The binder covered a patch of strands, loops and a short stretch of helix on an IrrE N-terminal-like domain-containing protein from Varibaculum. All structures and binding outcomes here were computed, and none was measured in an assay.

Target sequence: MIYPDWWEESPPSLESLTAWCEKHQVDLFMDVEMPGDWQGIYIDDLRAIYINRRTPASWLVPVLAHETFHAVARHDGHQAAPVEARIDEAVAQEIIDPEEYRFWETQYGWSTGGIASALNLPRWTVEAYRRKLAQTHPVTL

Starting binder, a nanobody: QVQLVESGGGLVQVGGSLRLSCVVSGSVPPDFNAGWYRQAPGKRREMVADILFGGALLYAGSVKGRFTISRDNAKKTSYLQMNNVKPEDTGVYYCRLPETDKYWGQGTQVTVSS

Structure prediction before any mutation:
Amino acid sequence: MIYPDWWEESPPSLESLTAWCEKHQVDLFMDVEMPGDWQGIYIDDLRAIYINRRTPASWLVPVLAHETFHAVARHDGHQAAPVEARIDEAVAQEIIDPEEYRFWETQYGWSTGGIASALNLPRWTVEAYRRKLAQTHPVTL
Amino acid sequence: QVQLVESGGGLVQVGGSLRLSCVVSGSVPPDFNAGWYRQAPGKRREMVADILFGGALLYAGSVKGRFTISRDNAKKTSYLQMNNVKPEDTGVYYCRLPETDKYWGQGTQVTVSS
């Protein structure tokens, strides 16, 4: 998987990701009316990232970070589920503080929605974080 | 060799309507991504509306509910219907295709007057 160069400058911020887009000549449009529950999209033909105007401000960093992976890889259209899942995991690793995650997990247990709400992050970030944890922990009874 | 010809610009009163057309000449797929962008004097070019390959429609928040993008694949033409225009809609309007990511047409001027 090709990583954007901001990956080495963890954690990303809206400022650093915006600067990344300018540096790599990727247009960024953030006040866009988009269909359904789309949060953001990258269109390679246009070298443009579009962020849904309804995306909460607190979700801008993970959503924009996700789209930069598509931009650096020059992905043309929707990617297969394993590719999308790997991007989500990479973003979640940079966005989610393990100590803060563990605190909220003790409060909400298995509630992905509860943890995501408490972290003020999209549900997919917590799902991806949990997938990564499951890959690195032995099975226990 | 792909060429873009924008048309339909002109003077329009605040609250009025105008329809822009972009005719594509050359060899392009009929359901390509198409978009409309605009530039006011001294400002950066901004996205107005896009129609994506799968038919999804994207709009700038500033034009939501007032502008409608459409595409006639058989005629290789995209349209921007501008309703309830405002002074801030004044500018040169450009259409864009994926194969011409560094090239814009000459544009069509839209001027909104009170």

Residues were numbered sequentially along each chain, without an antibody numbering scheme. A script chose the replacements, always in the best design so far.

The first mutant was A56P+L57I+L58N, in CDR2. The starting binder had no reliable pose, so the old residues had no assignable contacts. Given these replacements, the model expected diminished binding. The mutant had no reliable pose either, leaving the loss unexplained, and it was dropped.

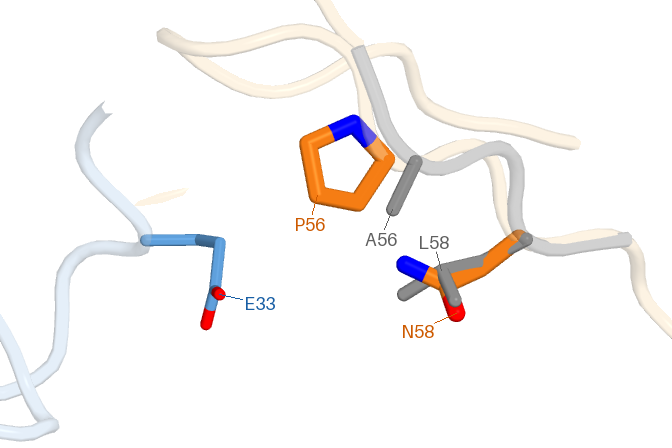
L58N and A56P near target E33, with the old binder laid onto the new pose, old side chains gray, new ones orange and target residues blue. Only one of the repeated predictions is pictured each time, with dashes for its possible hydrogen bonds; the text counts only contacts that most of the models share.

N33D+L58N+P98M changed one residue in each CDR, again with no known contacts. It yielded a binder predicted to grip less firmly than the start. Its placement remained uncertain, and no single replacement could be blamed.

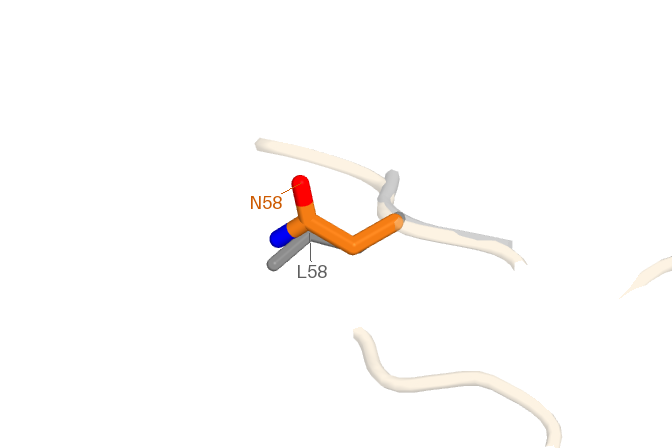
L58N, with the old binder laid onto the new pose and no target residue close enough to draw.

L57Q was evaluated next, exchanging a CDR2 leucine of unknown contacts for a polar amide. It was predicted to bind more weakly. No dependable pose emerged to explain why, and the starting design stayed.

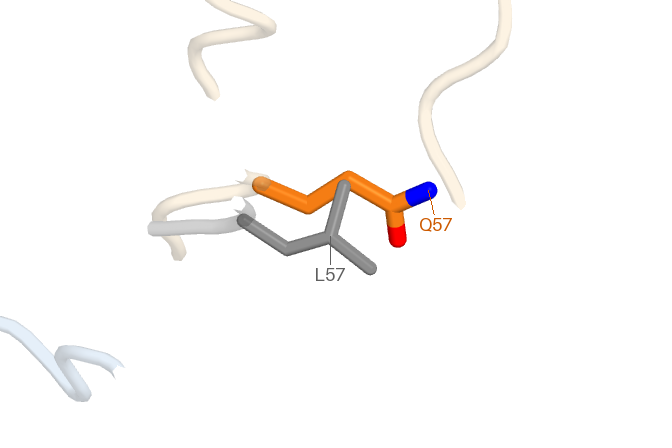
L57Q, with no target residue close enough to draw.

L52I moved the side-chain branch closer to the backbone at another CDR2 position with no assignable partner. The complex was predicted to form more readily. A credible pose now appeared, with I52 against target I43. Isoleucine favors an extended backbone and may have steadied CDR2 while meeting this nonpolar strand residue. L52I was carried forward.

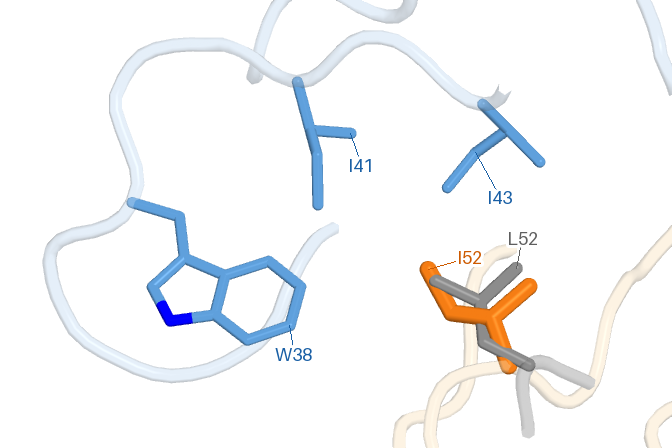
L52I with target W38, I41 and I43.

D50L+Y59T altered two CDR2 residues: D50 had hydrogen-bonded to target Y50, and Y59 had made a backbone-to-backbone hydrogen bond with target E33. Predicted binding was essentially unchanged. T59 kept that bond, which needs no particular side chain, while L50 packed against target L46 and Y50. Binder M47 and L58 gained target V32, and binder K64 formed a salt bridge with target E33, but binder F53 lost target I43. Gains and losses may have cancelled, and the pair was not kept.

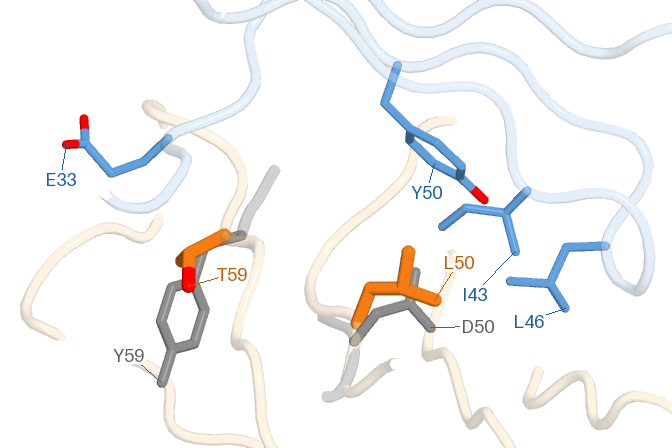
D50L and Y59T with target E33, I43, L46 and Y50.

In L57P+E99Q, the outgoing CDR2 leucine had grazed target E33, M34 and P35, and the CDR3 glutamate had a backbone hydrogen bond with target D45. The modelled complex was looser than with the best design so far, and the pose became unreliable again. Proline may have distorted CDR2, although its effect could not be separated from that of E99Q. Both were discarded.

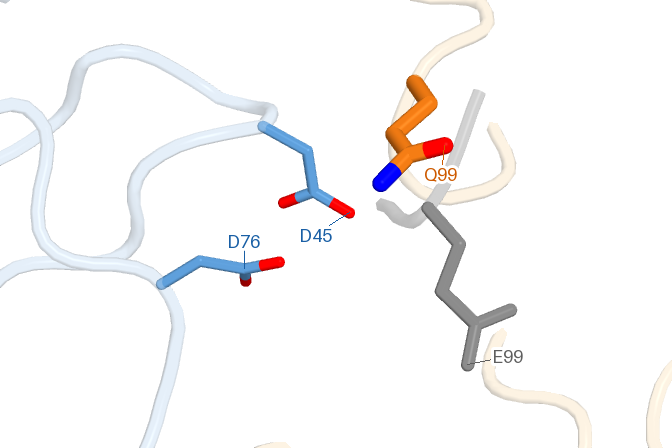
E99Q with target D45 and D76, the mutant laid onto the earlier design's pose.

T100G+D101G removed two CDR3 side chains. T100 had no steady contact, and D101 only brushed target D45. The model expected improved binding. Neither glycine made a steady contact, so the gain was probably indirect, perhaps from a more flexible loop or one less negative charge near target D45. Both replacements were kept.

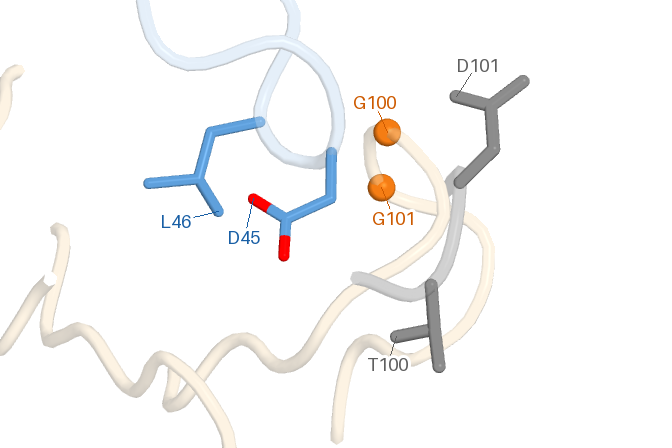
T100G and D101G with target D45 and L46, the old binder laid onto the new pose.

E99D shortened the CDR3 residue whose backbone was hydrogen-bonded to that of target D45. It yielded a binder predicted to grip about as firmly as the best design so far. D99 only skimmed target D45, suggesting that the lost bond had mattered little. E99 stayed.

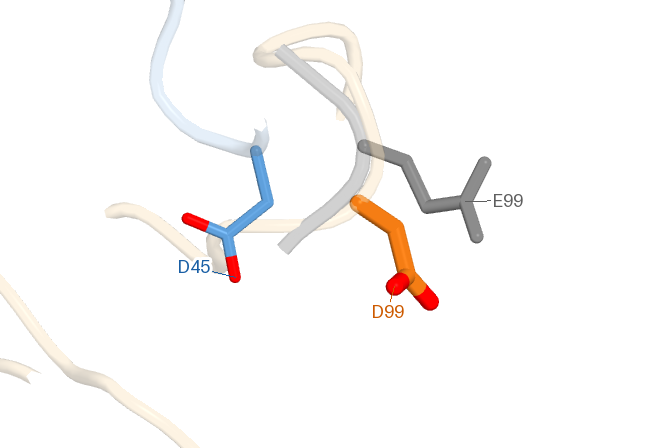
E99D with target D45.

F53Y+L58Y+P98D was evaluated across CDR2 and CDR3. F53 had rested on target W38, I41 and I43, L58 on target M34 and Y50, and P98 on target D45. The mutant was predicted to bind more weakly. Y53 left the nonpolar cluster to hydrogen-bond with target D45, Y58 spread over target V32, M34, P35, I43 and Y50, and D98 lay against target D45 and L46. Binder K102 also gained a salt bridge with target D27. Lost nonpolar packing at 53, or two aspartates placed together, may have outweighed the additions. The mutant was set aside.

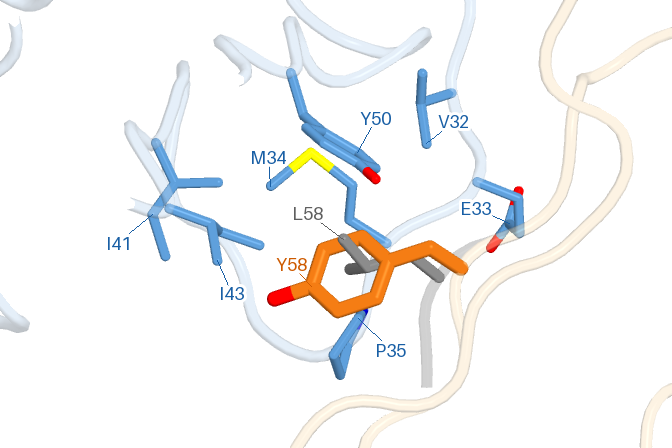
L58Y with target V32, E33, M34, P35, I41, I43 and Y50.

N33L+F53P+A56V involved CDR1 and CDR2. N33 had hydrogen-bonded to and packed against target D45, F53 had covered target W38, I41 and I43, and A56 had just reached target P35 and W38. The complex was predicted to form more readily. L33 had no steady contact, P53 retained only target I43, and V56 sat against target P35 and W38. Valine's extra carbons plausibly suited those two rings, and proline may have fixed the CDR2 turn, so broad packing from 53 was apparently dispensable here. No replacement was isolated, and all three were carried forward.

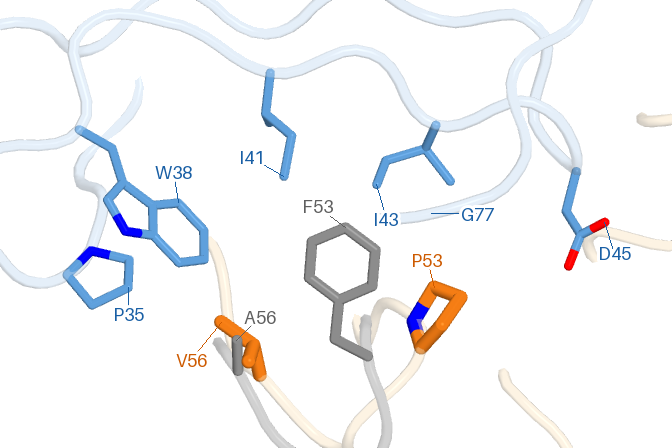
F53P and A56V with target P35, W38, I41, I43, D45 and G77.

L57I changed a CDR2 residue that lay at the edge of target E33. Predicted binding was about the same. I57 made no steady contact, although neighboring L58 gained target V32. This side chain seemed to contribute little directly, and L57 remained.

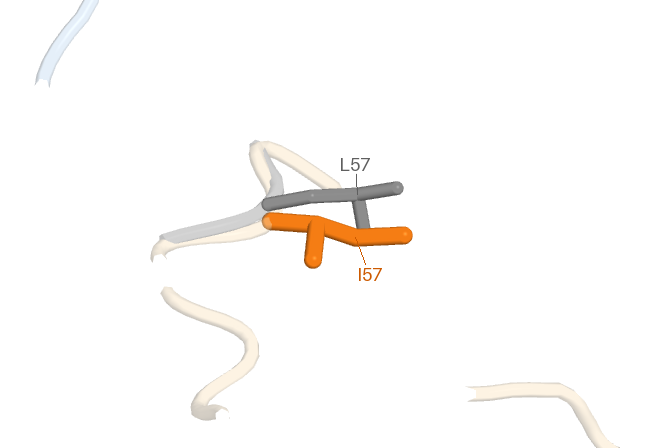
L57I, with no target residue close enough to draw.

L58F+P98F put aromatic rings where L58 had met target M34 and Y50, and P98 had met target D45 and L46. The modelled complex was about as tight as with the best design so far. F58 reached target V32, M34, P35, W38, I41 and Y50, F98 kept only target L46, and binder P53 gained target D45. Either the wider packing added little or F98 offset it. Neither was kept.

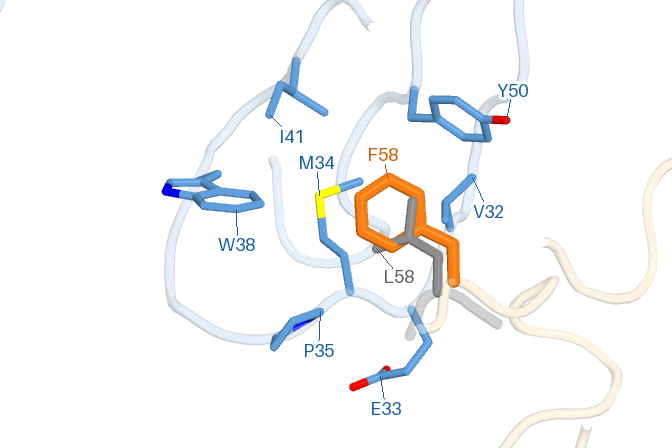
L58F with target V32, E33, M34, P35, W38, I41 and Y50.

L58I alone replaced the leucine lying against target M34 and Y50 with its isomer. The model expected greatly diminished binding. I58 touched target V32 and Y50 but lost M34, which leucine, phenylalanine and tyrosine had all reached. Branching next to the backbone probably fitted this spot poorly, although the same exchange had helped at 52. L58 stayed.

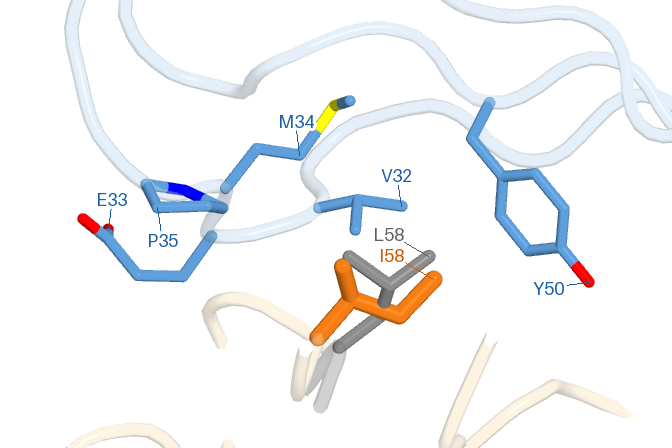
L58I with target V32, E33, M34, P35 and Y50.

P98G removed the CDR3 ring that had leaned on target D45 and L46. It yielded a binder predicted to grip more firmly. G98 made only glancing contact with those residues, but binder L33 now packed against target D45 and binder R96 against target L46. Glycine may have provided room and flexibility for these neighbors to settle, which the methionine, aspartate and phenylalanine tried in combinations would not have offered. P98G was kept.

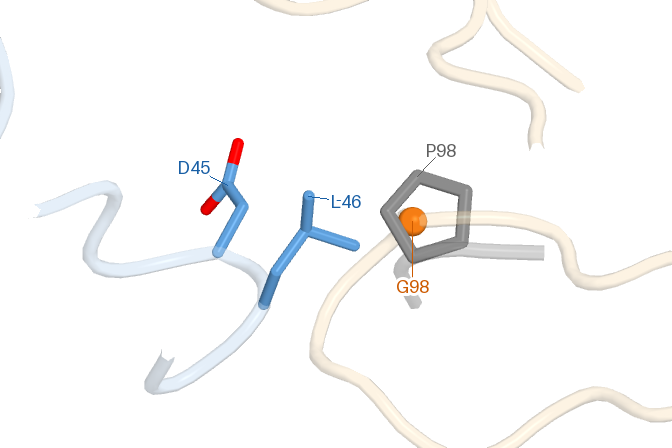
P98G with target D45 and L46.

E99D was evaluated again in this new background, where E99 had no steady contact. It was predicted to bind about as strongly as the best design so far. D99 gained a backbone-to-backbone hydrogen bond with target D45. Neither losing that bond earlier nor gaining it now made a clear difference, so it was probably marginal. E99 was retained.

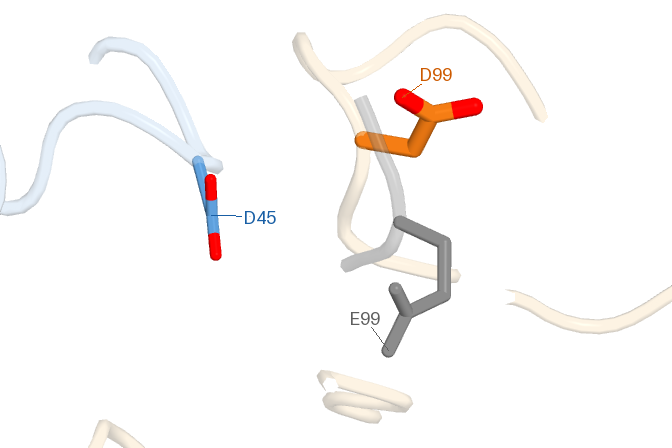
E99D with target D45.

The best design overall was N33L+L52I+F53P+A56V+P98G+T100G+D101G. Its predicted binding was far better than that of the start, with moderate confidence in the interface.

Final sequence: QVQLVESGGGLVQVGGSLRLSCVVSGSVPPDFLAGWYRQAPGKRREMVADIIPGGVLLYAGSVKGRFTISRDNAKKTSYLQMNNVKPEDTGVYYCRLGEGGKYWGQGTQVTVSS

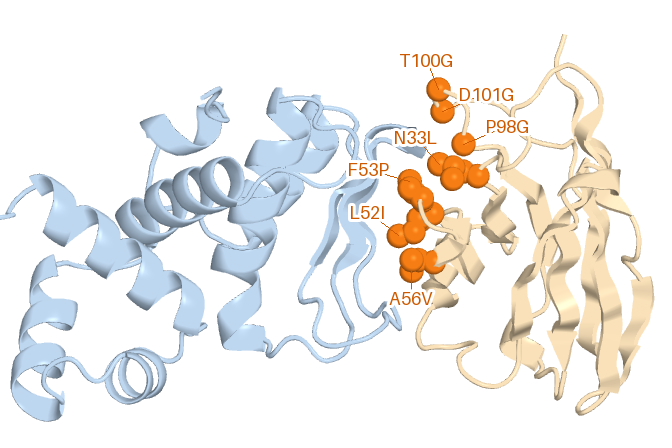
The final complex, with the target pale blue, the binder pale orange and side chains that differ from the start as orange spheres.

For this target, the predictions favored nonpolar CDR2 side chains of particular shapes: isoleucine at 52 against target I43, leucine at 58 against target M34 and Y50, and, as a group with L33, proline at 53 and valine at 56 against target I43, P35 and W38. In CDR3 they favored glycine at 98 and the glycine pair at 100 and 101, with the loop running beside target D45 and L46.

Unchanged residues supplied the rest of the modelled interface. Binder Y37 and M47 covered target F29, M47 also met target V32 and Y50, and binder D50 hydrogen-bonded to target Y50. The backbones of binder Y59 and G61 paired with target E33 and D31. Positive side chains met the acidic residues, binder R96 with target D27 and binder K64 with target E33, although K64 also lay near the like charge of target R53.

The predictions argued most clearly against isoleucine at 58. Glutamine at 57 also fared worse, though without a reliable pose, while proline at 57, asparagine at 58, tyrosine at 53 and aspartate at 98 were suspect only as parts of combinations. Extra contacts alone did not ensure better predicted binding.